Engineer: The target is a DUF1844 domain-containing protein from an Actinomycetes bacterium: MTNIEETPQDEPFADGDEVDALRRELADADPGVVISNHCYGLFELAAVYLSEMPPRLNAAQVAIDALAALVETMGDRLGEAQVPLNEALAQLRLAWVQLSAVPSPDPKSGAATEGTSEVAPD

The starting binder is a nanobody, numbered sequentially along its chain: QVQLQESGGGLVQAGGSLRLSCAASGRTDRILKMGWFRQAPGKEREFVAAVYWRIGITYNADSVKGRFTISRDNAKNTVSLQMNSLKPEDTAVYYCAATTSTSWANEPYTYWGQGTQVTVSS

Backbone model:
């Protein structure tokens, strides 16, 4: 399996011959493999949102929901990616819950509103 | 501004185990993810494993899945790679890498260690 998620910029620019070669490659590819690569992209998107300071919990939820919908709908059509994607989804959900239970203000950047405790869990 | 120092490389028999460590120093509070890459003579550098630093989510290349485990110790600012069931084809220089980017789509790993040699004899 070619892992597109490890090289998210694997052809940011292409000329006409490169575009035609890419189209032929996609047309011949197993749809489950293509979709699993998009799923890894959603996983990374969620992980980035959760890793920000402060964490972008609402944005991460959107990416997690999209990933969950694809993984659940595709099921075993994801082939060998099904198990690792379900594991990744579980890890994202756990990380989201853990981060939502902890106030995540940057004391310097949030000092003006610290007394209001609006950094309570979402 | 992040400096990375690998350790733990060496010579090991096929089927054996080895543990690599990578110590990070400098602006480690901004690390998004850390990972391991490897490069065998005459081959391109390849991804091995990574961990999202703040949230602890990990992923491995298919070629090492089930054999290698990446882990982190945020208190010591280290990441480790436990390598089990080593094969001669695992022989390579192993590099620790880190990125501080929050732009998920476009940021390659920015900081690199000097590398540590792992040699697996048959």
């Amino acid at each position: 399996m070619t892992n597109i998620e490890e090289t998210p910029q694997d052809e940011p620019f292409a000329d006409g011959d490169e575009v035609d070669a890419l189209r032929r490659e996609l047309a011949d590819a197993d749809p489950g493999v293509v979709i699993s690569n998009h799923c890894y992209g959603l996983f990374e998107l969620a992980a980035v949102y959760l890793s920000e300071m402060p964490p972008r919990l609402n944005a991460a939820q959107v990416a997690i929901d999209a990933l969950a919908a694809l993984v659940e709908t595709m099921g075993d059509r994801l082939g060998e990616a099904q198990v690792p994607l379900n594991e990744a989804l579980a890890q994202l959900r756990l990380a989201w819950v853990q981060l939502s239970a902890v106030p995540s203000p940057d004391p310097k950047s949030g000092a003006a509103t610290e007394g209001t405790s609006e950094v309570a869990p979402d | 501004q992040v400096q990375l120092q690998e350790s733990g490389g060496g010579l090991v028999q096929a089927g054996g185990s080895l543990r690599l460590s990578c110590a990070a120093s400098g602006r480690t509070d901004r690390i998004l993810k850390m990972g391991w890459f490897r490069q065998a003579p005459g081959k391109e550098r390849e991804f091995v494993a990574a961990v999202y630093w703040r949230i602890g989510i990990t992923y491995n290349a298919d070629s090492v899945k089930g054999r290698f485990t990446i882990s982190r110790d945020n208190a010591k600012n280290t990441v480790s790679l436990q390598m089990n069931s080593l094969k001669p084809e695992d022989t390579a220089v192993y590099y620790c890498a880190a990125t501080t980017s929050t732009s998920w789509a476009n940021e390659p790993y920015t900081y690199w260690g000097q590398g540590t040699q792992v040699t697996v004899s048959s």

How does it sit?

Analyst: Mostly against a target helix running through F43, E44, A47, V48 and L50. The binder's K33, in CDR1, forms a salt bridge with E44. In CDR2, Y52 hydrogen-bonds to E44 and rests on F43 and A47, R54 lies against the loop residue M53, I55 covers A47 and L50, and I57 reaches F43, Q91 and L92. W104, in CDR3, meets E44 and V48. All structures and outcomes here are computed, so real binding may differ.

Engineer: That is our first template. I can only afford candidates that improve binding. Does K33N/R54D/N106G qualify?

Analyst: It doesn't; predicted binding goes down, and no reliable pose emerges. N33 lacks the charge that paired with the target's E44, and D54 is much shorter than the arginine that lay against M53. N106, in CDR3, had no stable contact. Losing the salt bridge is a plausible cause, but the changes can't be separated.

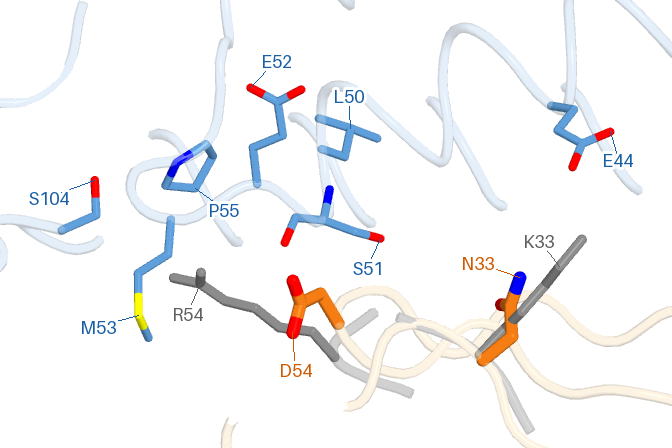
R54D and K33N overlaid on the template's pose, with old side chains gray, new ones orange and target residues, including E44 and M53, blue. Only one of the repeated predictions is pictured each time, with dashes for its possible hydrogen bonds; the text counts only contacts that most of the models share.

Engineer: Explain what Y52F/Y59F does to binding.

Analyst: It leaves predicted binding about unchanged. F52 keeps the ring that rested on the target's F43 and A47 but lacks the hydroxyl for bonding to E44, while Y59, also in CDR2, had no lasting contact. The ring may matter more than the hydroxyl, though the pose is too uncertain to confirm that.

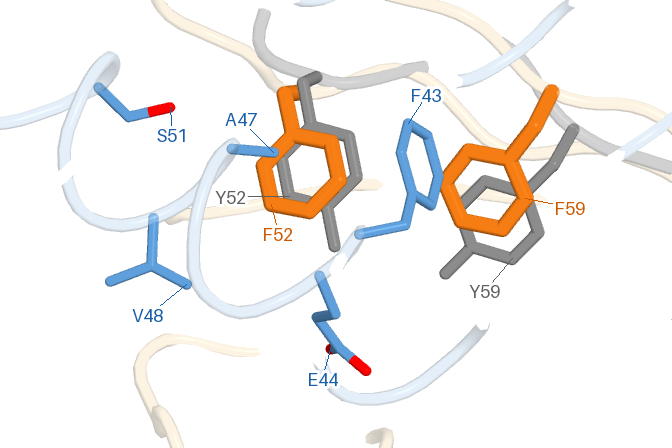
Y52F and Y59F, with target residues F43, E44 and A47.

Engineer: What does Y52K/R54E/T102I do?

Analyst: It is predicted to weaken binding, and the placement is uncertain. Lysine could in principle pair with the target's E44, but offers no flat ring for F43 and A47. E54 reverses the charge beside M53, and T102, in CDR3, had no regular partner. Any of them could contribute.

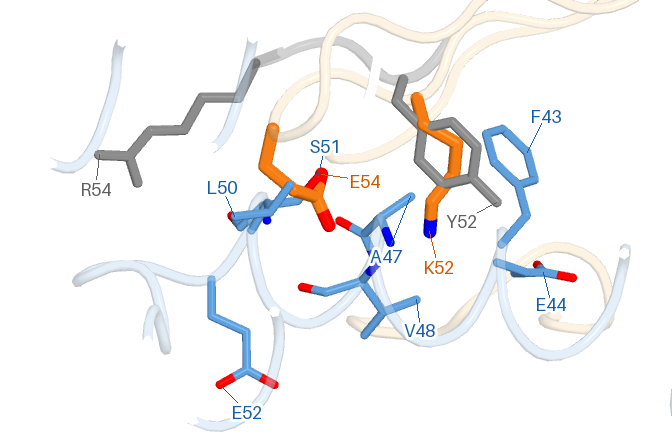
R54E and Y52K overlaid on the template's pose, near target residues F43, E44, A47 and S51.

Engineer: Is N106L worth paying for?

Analyst: No; predicted binding drops, with no dependable pose. The binder's N106 has no consistent target contact, so contacts don't explain this. The asparagine may help shape CDR3.

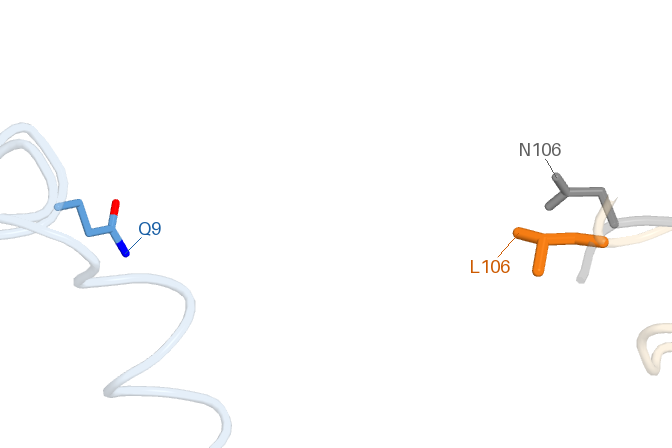
N106L, with target residue Q9.

Engineer: Explain the effect of T99I/A105G/Y109F.

Analyst: Expected binding stays about the same. The pose moves, but none of these CDR3 positions holds a contact before or after, so the template stays.

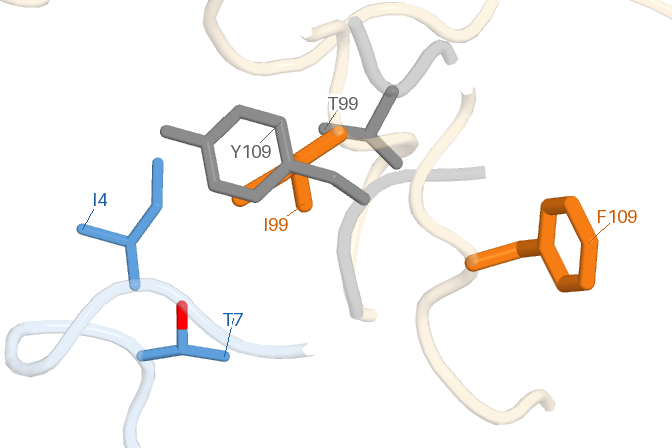
T99I and Y109F, with target residues I4 and T7.

Engineer: What does R54Y/I57Y do to binding?

Analyst: It weakens it in the prediction, leaving no trustworthy pose. Rigid rings replace both the flexible arginine on the target's M53 and the isoleucine against F43, Q91 and L92. Crowding is possible at either site.

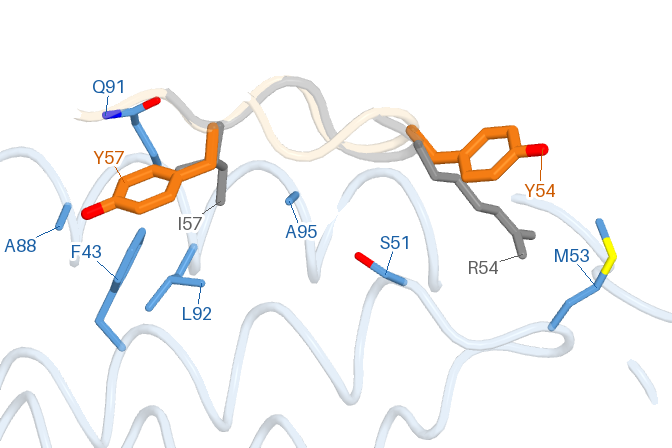
I57Y and R54Y overlaid on the template's pose, near target residues F43, M53, Q91 and L92.

Engineer: Does L32T/Y52W earn a place in the budget?

Analyst: It doesn't; modelled binding falls and the pose is unresolved. The binder's L32, in CDR1, only grazed V48 and S51, and threonine is shorter still. Tryptophan may be too bulky for Y52's place against F43, E44 and A47. Neither change is isolated.

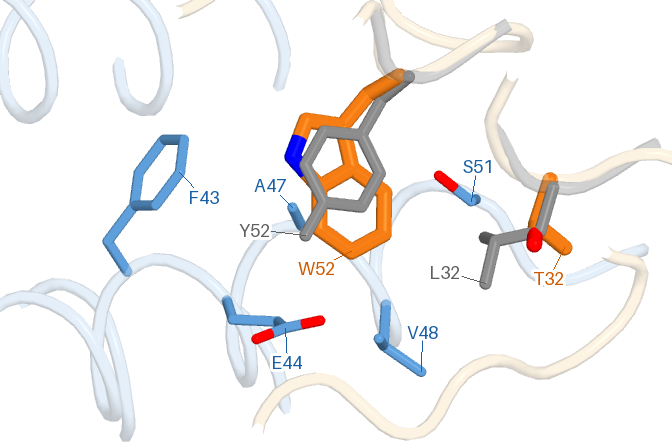
Y52W and L32T overlaid on the template's pose, near target residues F43, E44, A47, V48 and S51.

Engineer: Explain what R54Y does alone.

Analyst: It impairs predicted binding, again without a clear pose, so the earlier pairing with I57Y says little about position 57. Arginine's long, flexible, positive side chain seems to suit the surface around the target's M53 better than a ring does.

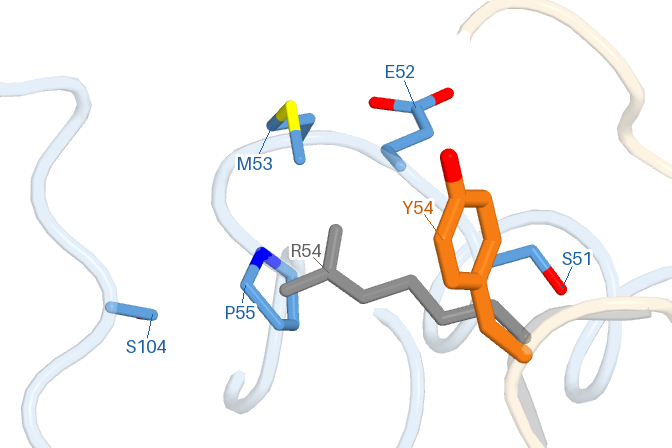
R54Y overlaid on the template's pose, near target residues S51, E52 and M53.

Engineer: What does L32R/T102A do?

Analyst: It is expected to weaken binding, and no firm pose is found. R32 brings a charge to where leucine brushed the target's V48 and S51, perhaps a poor match for valine. A102 trims a residue with no settled contact. Their effects can't be told apart here.

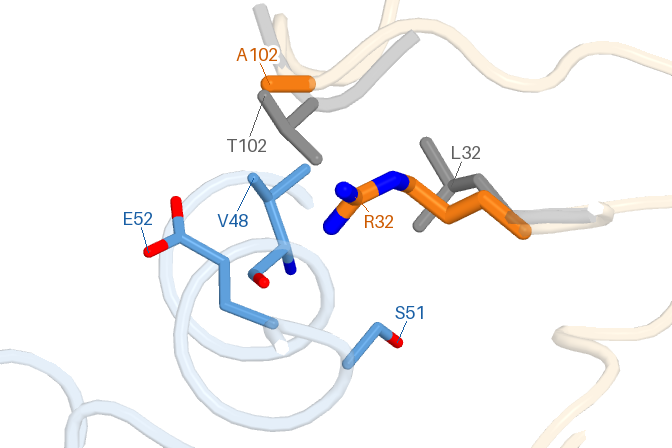
L32R and T102A overlaid on the template's pose, near target residues V48, S51 and E52.

Engineer: Would Y52D justify the expense?

Analyst: No; computed binding goes down and the placement is unreliable. Aspartate removes the ring from the target's F43 and A47 and puts a negative charge by E44, the former hydrogen-bond partner. Lost packing and repulsion probably both count.

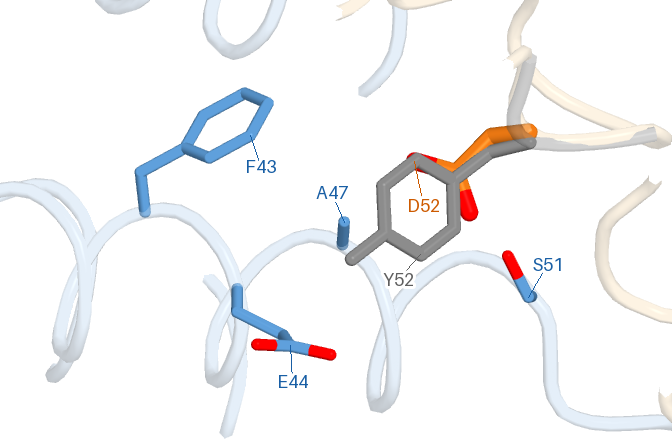
Y52D overlaid on the template's pose, near target residues F43, E44 and A47.

Engineer: Explain what I57V/T102A does to binding.

Analyst: It greatly enhances predicted binding. V57, one carbon smaller, keeps the target's F43 and Q91 but lets go of L92, and the neighbouring binder residue T58 gains a backbone hydrogen bond to Q91. A102 lightly touches V48. Valine may let CDR2 settle closer to the Q91 helix, although the changes come as a pair. Both go into the template.

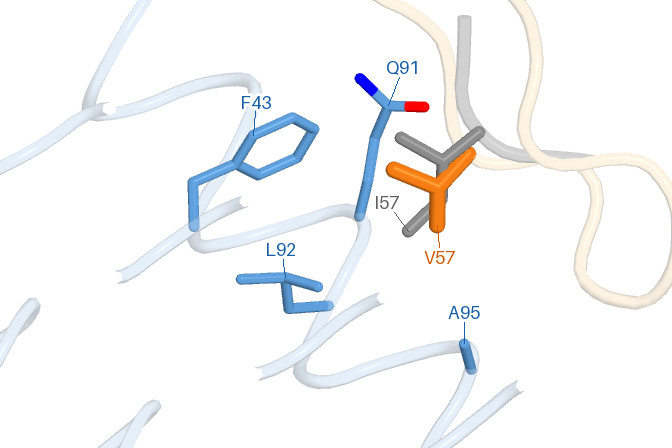
I57V, with target residues F43, Q91, L92 and A95.

Engineer: What does W104H do to that template?

Analyst: Nothing notable; predicted binding holds steady. The tryptophan lay against the target's E44, L45 and V48, whereas histidine only skims E44. That packing apparently adds little. The template keeps W104.

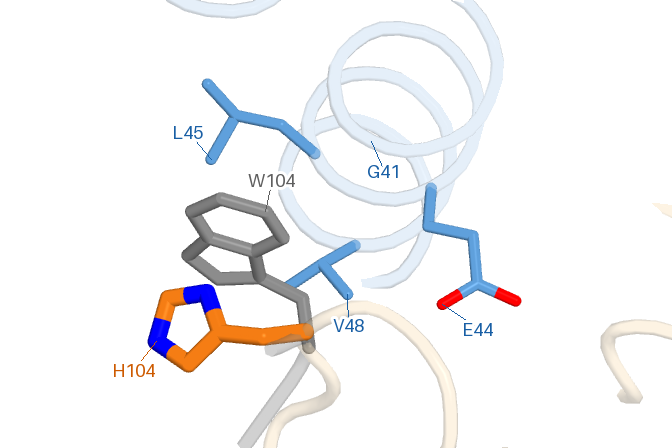
W104H, with target residues E44, L45 and V48.

Engineer: Does L32F/T58I/Y109K qualify for funding?

Analyst: It qualifies; predicted binding goes up. Where L32 just reached the target's S51, F32 spreads over A47, V48 and S51. I58 keeps the bond to Q91, which uses the backbone, and position 109 still has no stable contact. The pose shifts, with Y52 now packing against E44 and W104 leaving E44 and L45. A broad ring on small helix residues is the likeliest explanation, but it isn't isolated. All three changes carry forward.

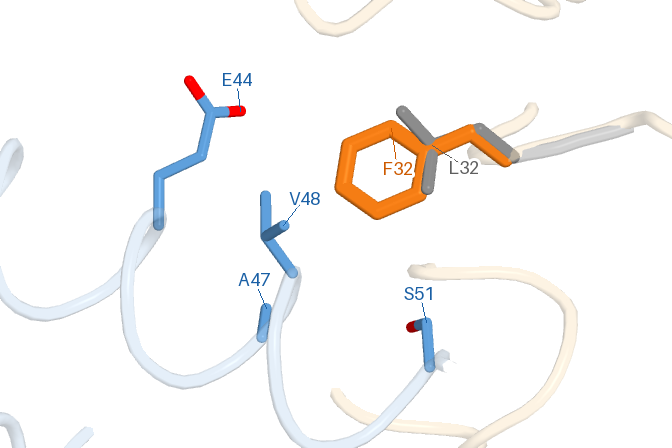
L32F, with the old binder overlaid on the new pose, near target residues A47, V48 and S51.

Engineer: Explain the effect of A102T.

Analyst: It enhances modelled binding. In this template A102 only grazes the target's E44; the restored threonine grazes both E44 and V48, and the pose adjusts again. Such light contacts explain little. The result suggests that I57V drove the earlier large gain, though the surroundings have since changed. T102 joins the template.

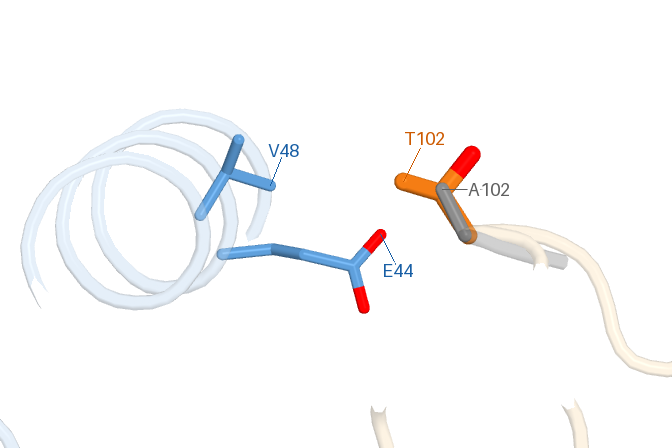
A102T, with target residues E44 and V48.

Engineer: What does F32P/K33G do to binding?

Analyst: It sharply weakens predicted binding, and no credible pose remains. The binder loses both the ring lying across E44, A47, V48 and S51 and the salt bridge to E44. Proline next to glycine could also reshape CDR1. The template stays.

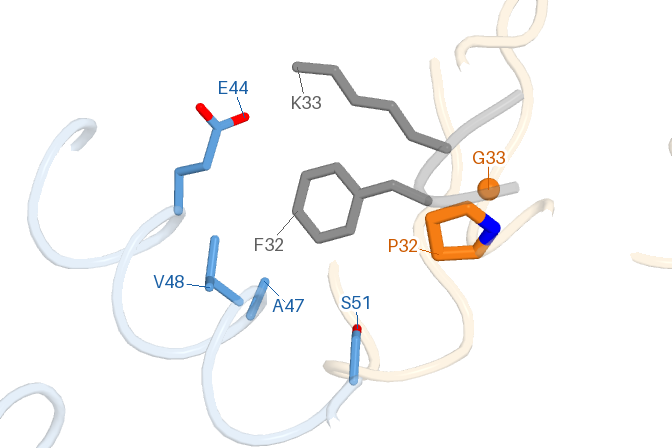
F32P and K33G overlaid on the template's pose, near target residues E44, A47, V48 and S51.

Engineer: Which design comes out best overall?

Analyst: The start plus L32F/I57V/T58I/Y109K, which has a confidently modelled interface and is predicted to bind far better than the original: QVQLQESGGGLVQAGGSLRLSCAASGRTDRIFKMGWFRQAPGKEREFVAAVYWRIGVIYNADSVKGRFTISRDNAKNTVSLQMNSLKPEDTAVYYCAATTSTSWANEPKTYWGQGTQVTVSS

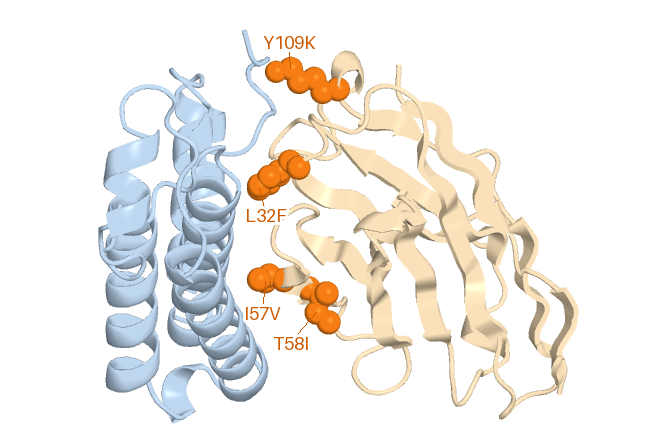
The final complex, with the target pale blue, the binder pale orange and side chains that differ from the start as orange spheres.

Engineer: So what does this target want from a binder?

Analyst: The predictions favor CDR1 and CDR2 covering the helix from F43 to S51. On the binder, that means an aromatic ring at 32 over A47 and V48, lysine at 33 to pair with E44, and a tyrosine-sized ring at 52 against F43, E44 and A47. R54 lies on M53 and hydrogen-bonds to the backbone of S51, while I55 supplies a hydrophobic side chain for A47 and L50. A compact valine at 57 goes with a backbone bond from 58 to Q91, and Y59 adds packing on F43.

In CDR3, the predictions prefer threonine to alanine at 102 in the final setting and asparagine to leucine at 106, and they tolerate histidine at 104. The framework's D62 sits near the target's like-charged E80, a possible liability that remains untested. The predictions argue against aspartate at 52, tyrosine at 54 and, less directly since other changes came along, an acid at 54, lysine or tryptophan at 52, or giving up K33.